Designing a minibinder against an acidic site on an SRPBCC family protein

How does a small helical protein grip a surface crowded with carboxylates? That was the problem posed by this site on an SRPBCC family protein from Actinoalloteichus, where aspartates and glutamates lay beside an arginine and a few nonpolar side chains. Burying a charge costs it its surrounding water, so a binder has to offer suitable partners in return.

Target sequence: MEHQRRTTDPRDLAPPPEAGTLGLGDDGAWQILFRRHLAHPIDRVWAALSQPEHQREWLPGVRIEVRPGGSVLFDFGDEGSAEGTVAVVEAPTLLEHSWCWSDEPPSTVRWELATAADGGTELVLRHRAVDQGPAADFAVGWHGILDGLRAHLDGGTASTDHAALDVWYRAAAARS

Starting binder, 77 residues: SMPEKIEEVVELLRAKAKENKQYKKALRYAIRARRAESEKEEEIYVDILIEEMEELAERLEDPKAAAEVRAMIELLQ

Predicted structure:
Amino acid sequence: MEHQRRTTDPRDLAPPPEAGTLGLGDDGAWQILFRRHLAHPIDRVWAALSQPEHQREWLPGVRIEVRPGGSVLFDFGDEGSAEGTVAVVEAPTLLEHSWCWSDEPPSTVRWELATAADGGTELVLRHRAVDQGPAADFAVGWHGILDGLRAHLDGGTASTDHAALDVWYRAAAARS
Amino acid sequence: SMPEKIEEVVELLRAKAKENKQYKKALRYAIRARRAESEKEEEIYVDILIEEMEELAERLEDPKAAAEVRAMIELLQ
Repeated sequence: MEHQRRTTDPRDLAPPPEAGTLGLGDDGAWQILFRRHLAHPIDRVWAALSQPEHQREWLPGVRIEVRPGGSVLFDFGDEGSAEGTVAVVEAPTLLEHSWCWSDEPPSTVRWELATAADGGTELVLRHRAVDQGPAADFAVGWHGILDGLRAHLDGGTASTDHAALDVWYRAAAARS
Repeated sequence: SMPEKIEEVVELLRAKAKENKQYKKALRYAIRARRAESEKEEEIYVDILIEEMEELAERLEDPKAAAEVRAMIELLQ
């Protein structure tokens, strides 16, 4: 007769607030998806995303030249960097760019903004064609970046528990 | 001390990662452990780092390289 085991595993963490999802996309490669509500008008959110002076305030080490063919750099210092090129810009709703991290296959990042019913902004970030190996790391990164965007718009600083994110997203990736 | 052990592992992994990209993931978690702002955060990243190094040691074709990785694991335990 088998006994049902009760466990109190420290890794049984609650999902982080507004956690993204990881899994296989339509193309058979992994994708990462975040949906966030921002209590700010779409033009303000777009300016934070698209203007160099605003980018520098909430994303030090990141530079996106928001025009077709513009360069993309995400510099994480000792951890490495991603480079890319802007493919699509439709202000104030759409930015799409490539993502090439070191030796990993290239992937695509798409930022979509829409005005919400309450006058704020719905943001959807989709990172497609992600290799399974780095997917959890990228998800942790995007979660922190999006927390930082909200904090910047709200006039504060992000309070992101990156260790908890690493634990949770690594577990999420393993389940997929 | 654990911070000194973590620093030693970071430097060893950094040297290896310059020549073999298989070390890069473990190096990232070692750097995160070094940056930890609390003992709990440090323990979390050390645990993750050990898991990554165990997988790395299983993947490495050179038995001397695998043994060096396992020695780093022992240093952290």

Nothing here was measured: the structures were predicted, and each effect came from comparing computed interfaces. Every variant was judged against the parent, meaning the best design so far. Substitutions always refer to the binder, which met the target mainly through its second and third helices.

The first variant was K21P, in helix 2, where the lysine rested against target D103. Predicted affinity was essentially unchanged, and the parent stayed. Proline made no lasting contact, and binder R14 lost its salt bridge to target D78, suggesting that both interactions were dispensable.

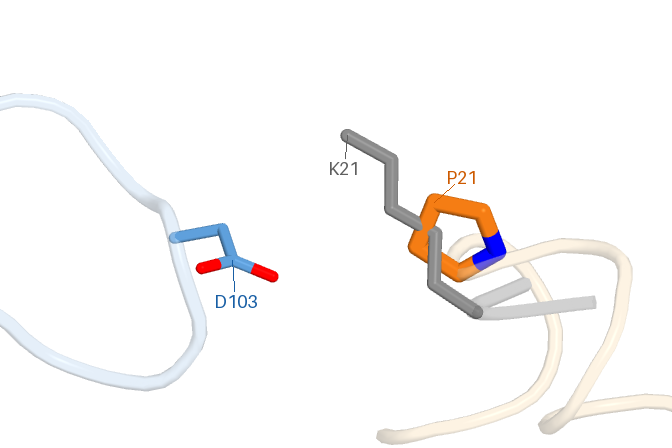
K21P beside target D103, with the old side chain in gray, the new one in orange and target residues in blue. Only one of the repeated predictions is pictured each time, with dashes for its possible hydrogen bonds; only those that persist from model to model count as bonds in the text.

K24G/Y29F changed two positions in helix 2. K24 only grazed target S102, while Y29 hydrogen-bonded to target D137 and R170 and lay against the latter. This variant was expected to be a stronger binder and became the parent. G24 had no steady contact, and F29 settled against target D166. Either substitution might have been responsible.

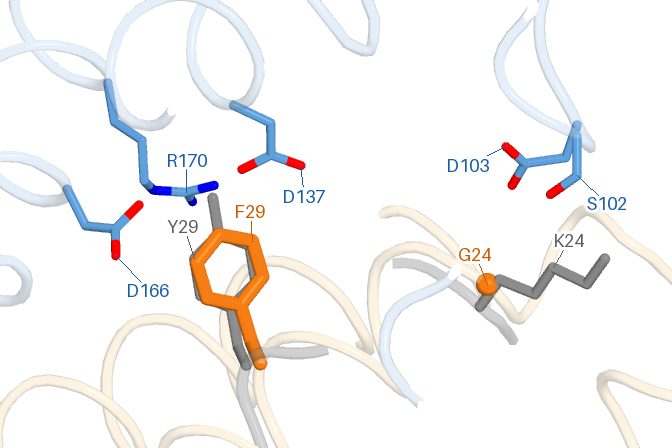
K24G/Y29F with target S102, D103, D137, D166 and R170.

F29Y put the hydroxyl back on the ring that now touched target D166. Predicted affinity stayed about level, so F29 was retained. The tyrosine merely brushed target D137, D166 and R170. Since this variant differed from the start only by K24G, the earlier gain probably came from removing that lysine, although the contacts did not show why.

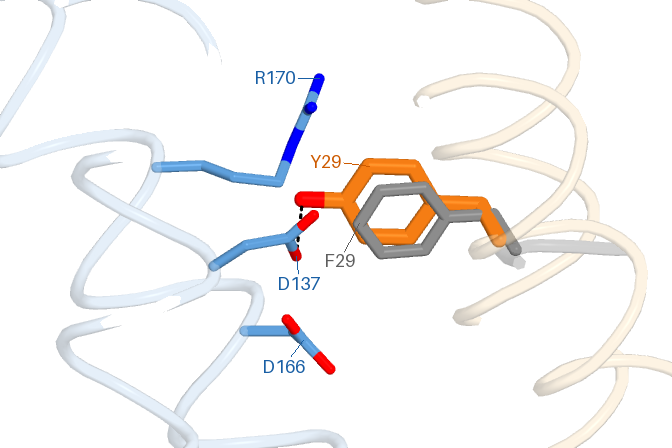
F29Y with target D137, D166 and R170.

G24R/R28H replaced the noncontacting glycine and a helix 2 arginine that leaned on target E79 and W101 and paired with D137. The combination was predicted to impair binding. R24 formed a salt bridge with target D103, and H28 touched E79 and hydrogen-bonded to its backbone, but the W101 and D137 contacts disappeared, as did binder R32's packing against E79. Histidine, shorter and mostly neutral, was plausibly a poor stand-in, though R24 may have shared the blame.

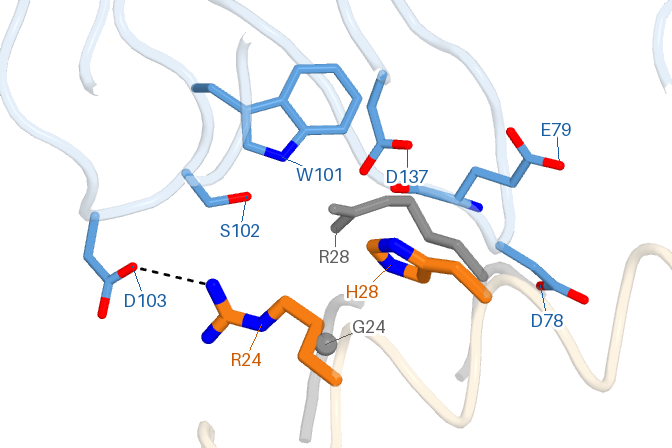
G24R/R28H with target E79, W101, D103 and D137.

In G24K/F29Y/E42R, only F29 had previously touched the target, at D166; E42 sat in helix 3. Predicted affinity was lower, and the parent was kept. K24 paired with target D103, Y29 hydrogen-bonded to D137 and lay against R170, and R42 found no partner. Binder R28 also lost contact with target W101. Both long cations tried at position 24 thus coincided with losing that contact, perhaps by crowding the area.

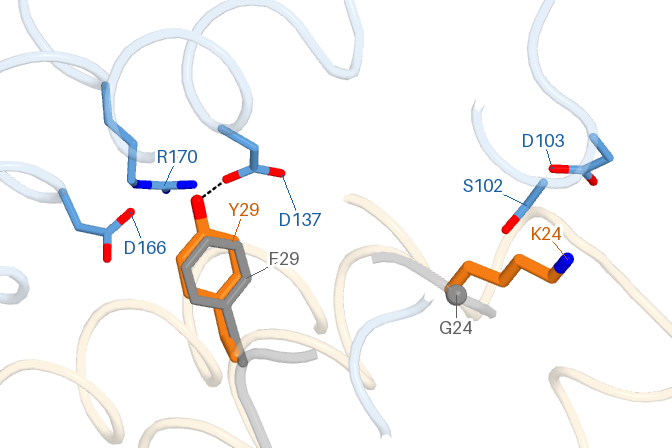
The G24K and F29Y substitutions with target D103, D137, D166 and R170.

F29L/R35L/I48T altered the ring beside target D166, a helix 2 arginine paired with target E79, and a helix 3 isoleucine resting on target R170. It was expected to be a much weaker binder. No reliable binding arrangement emerged, so the damage could not be traced to any one substitution.

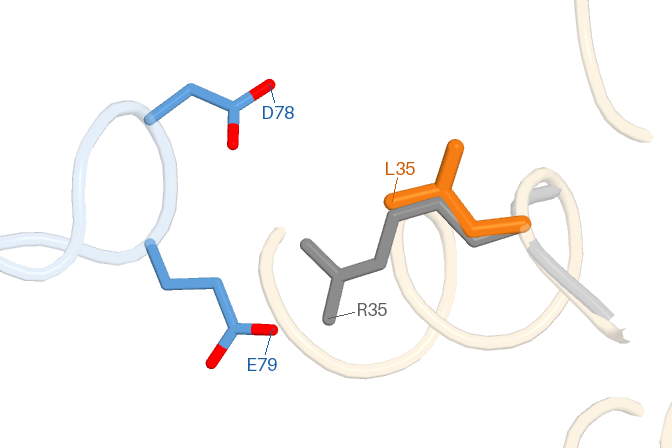
R35L near target D78 and E79, with the variant superimposed on the parent's pose.

Y45I changed a helix 3 tyrosine that lay against target A163 and D166, hydrogen-bonding to D166 and to the backbone of H162 and A163. Predicted affinity was far lower. Isoleucine still touched A163 and D166 but could make none of the side-chain hydrogen bonds. Extra packing by binder I31 and I48 did not compensate, and nonpolar contact alone appeared insufficient here.

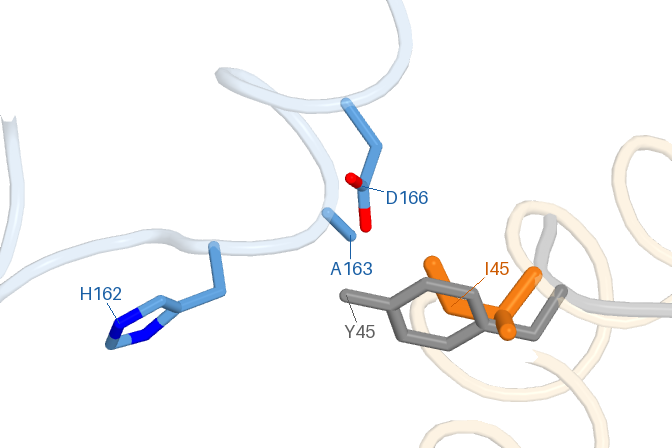
Y45I with target H162, A163 and D166.

Y45I/D47Q combined that substitution with one at a nearby aspartate that skimmed target R6. This was predicted to impair binding severely. The binder shifted, I45 touched only A163, and Q47 had no steady partner. The missing tyrosine was probably explanation enough.

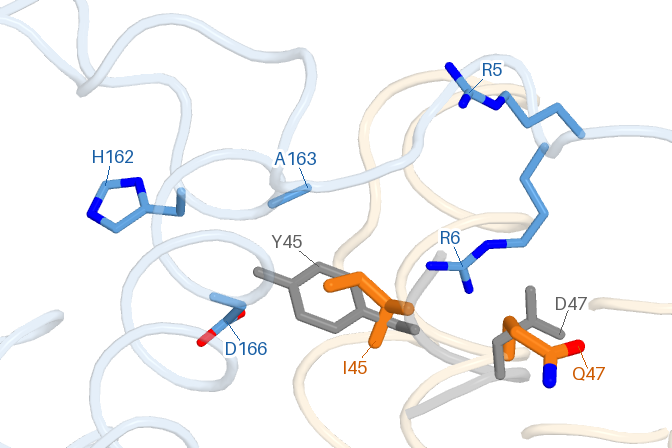
Y45I/D47Q with target R6, H162, A163 and D166.

K21R/R32D/I48L involved the lysine on target D103, the isoleucine on target R170, and R32 in helix 2, which formed salt bridges with target E79, D137 and D166. It was expected to reduce affinity sharply. R21 paired with D103 and touched S102, and L48 moved onto target V167, but D32 put negative charge near D166. Repulsion in place of the arginine's network was the likeliest cause, even though binder R28 picked up a salt bridge to D166.

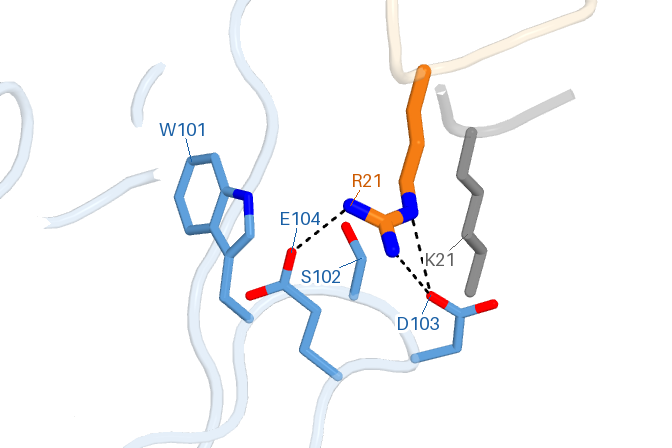
The K21R substitution with target W101, S102, D103 and E104.

In K25L/E37K/P63G, the only contacting residue replaced was K25 in helix 2, which hydrogen-bonded to the backbone of target G133 but sat near the positive R170. E37 lay in a loop and P63 in helix 4. Predicted affinity was higher, and this became the parent. L25 nestled against target D137, K37 and G63 made no steady contacts, and binder F29 loosened from target D166 as I48 reached it. Relief of repulsion from R170 was a reasonable explanation, but K25L was never tested alone.

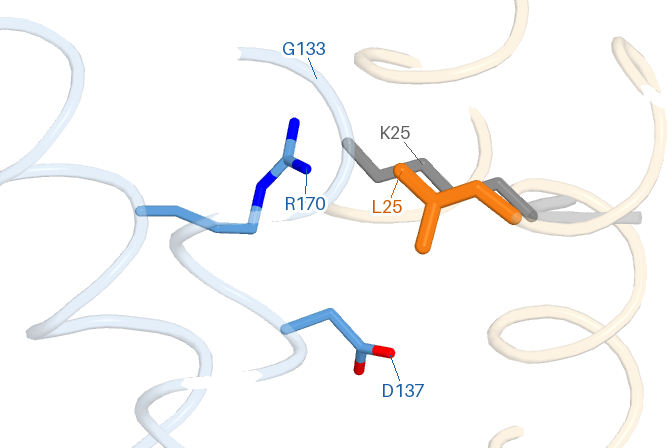
The K25L substitution with target G133, D137 and R170.

R32Q/R35L/I48K neutralized the arginine bridging target E79, D137 and D166 and the one paired with E79, and put a charge where isoleucine met target D166 and R170. The variant was expected to be a far weaker binder, and its placement on the target was too uncertain to interpret. Lost attraction to the acidic patch may have contributed, as may a lysine near R170.

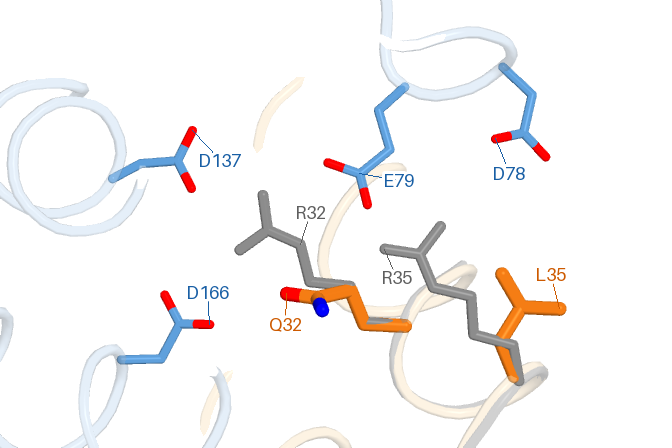
The R32Q and R35L substitutions near target D78, E79, D137 and D166, overlaid on the parent's pose.

S38T/Y45K changed a noncontacting loop serine and the tyrosine that packed and hydrogen-bonded with target A163 and D166. Predicted affinity was much lower. T38 stayed out of contact. K45 formed a salt bridge with D166 but lost A163, while binder R32 lost its own bridge to D166 and E52 its bridge to target R170. A flexible cation apparently could not do the ring's job.

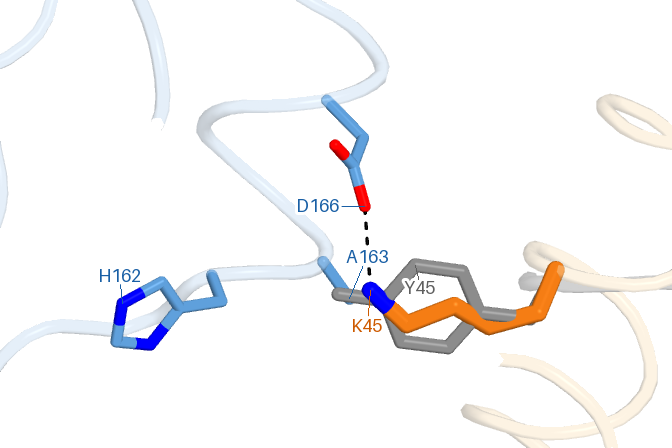
The Y45K substitution with target H162, A163 and D166.

I31L/R35K/Y45R replaced that same tyrosine, a helix 2 isoleucine lying against target D78 and E79, and the arginine paired with E79. It was predicted to impair binding greatly. L31 preserved its contacts and K35 reached both D78 and E79, whereas R45 offered only a salt bridge to D166. Position 45 was again the main suspect, since neither charged nor aliphatic replacements had reproduced tyrosine's mix of packing and hydrogen bonding.

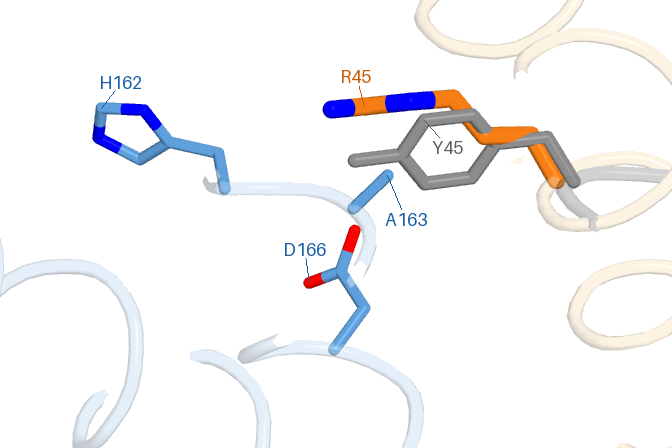
The Y45R substitution with target H162, A163 and D166.

F29Y was then tried on the current parent, whose phenylalanine only lightly touched target D137, D166 and R170. It was expected to enhance affinity and was carried forward. Y29 lay against R170 and hydrogen-bonded to it. The same substitution had been neutral earlier, so context mattered; perhaps leucine in place of K25, one helical turn away, let the tyrosine engage R170 more favorably.

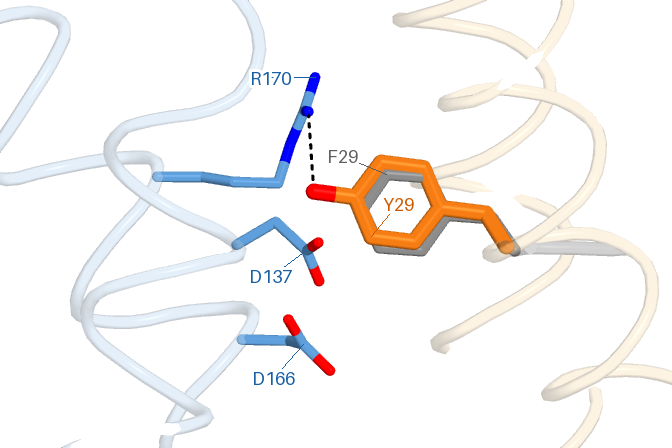
F29Y in the L25-containing parent, with target D137, D166 and R170.

R34G removed a helix 2 arginine that formed a salt bridge with target D78. Predicted affinity hardly moved, and the parent kept R34. Glycine made no steady contact, but binder R35 took over the pairing with D78, which probably cushioned the loss.

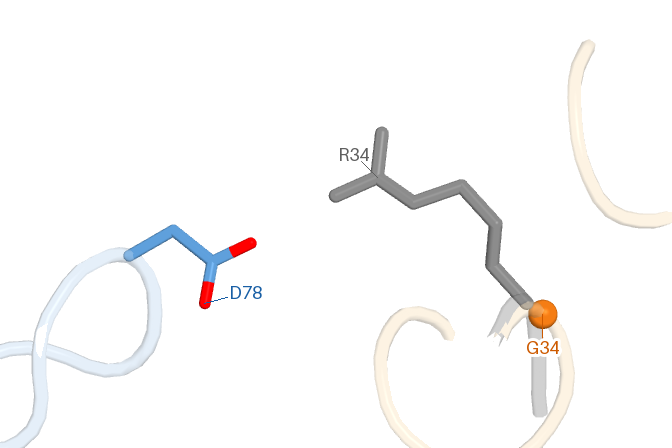
R34G beside target D78.

R28N/R32E replaced the arginine spanning target E79, W101 and D137 and the one bridging E79, D137 and D166. This was expected to reduce affinity drastically. N28 still touched E79 and hydrogen-bonded to D137 but no longer reached W101, and E32 faced the like charge of E79. As with D32, an acid among acids probably hurt, although the two substitutions were not separated.

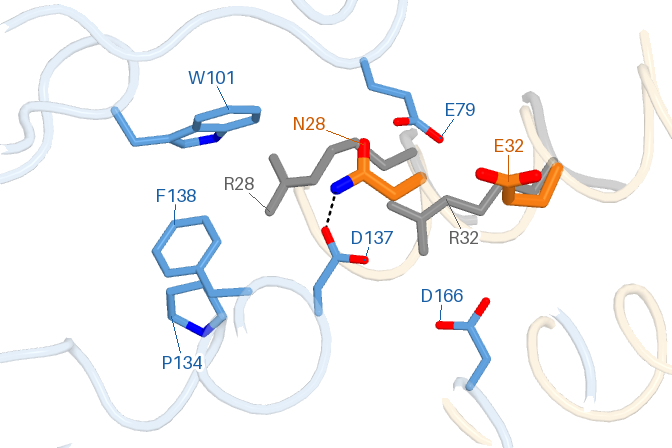
R28N/R32E with target E79, W101, D137 and D166.

The best design overall carried K24G, K25L, E37K and P63G, with position 29 back to its original tyrosine. It had a confidently modelled interface and was expected to be a much stronger binder than the start.

Final binder: SMPEKIEEVVELLRAKAKENKQYGLALRYAIRARRAKSEKEEEIYVDILIEEMEELAERLEDGKAAAEVRAMIELLQ

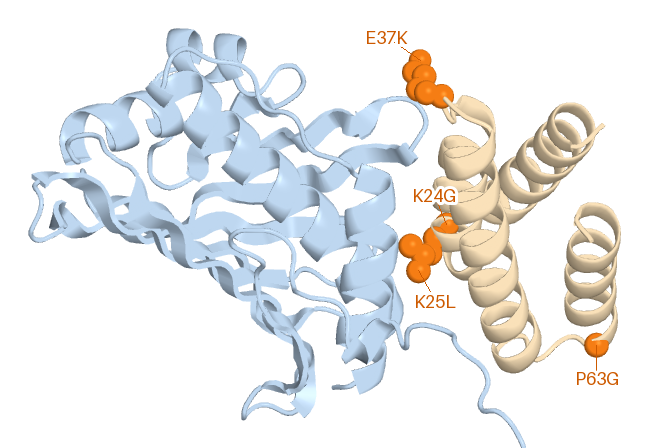
The final complex, with the target in pale blue, the binder in pale orange and side chains that differ from the start as orange spheres.

For this target, the predictions favored long cations at binder positions 28 and 32, facing target E79, D137 and D166, with R28 also resting on W101, although neither arginine was changed alone. The clearest preference was for tyrosine at 45, packing and hydrogen-bonding against target A163 and D166. Near target R170, they favored uncharged side chains at 25, 29 and 48, with leucine, tyrosine and isoleucine in the best design and binder E51 supplying a countercharge. Glycine suited position 24, and a cation at 35 appeared useful for target D78 and E79, while K21 and R34 were individually expendable. The predictions argued against acids at 32, long cations at 24, and trading Y45 for isoleucine or a simple salt bridge.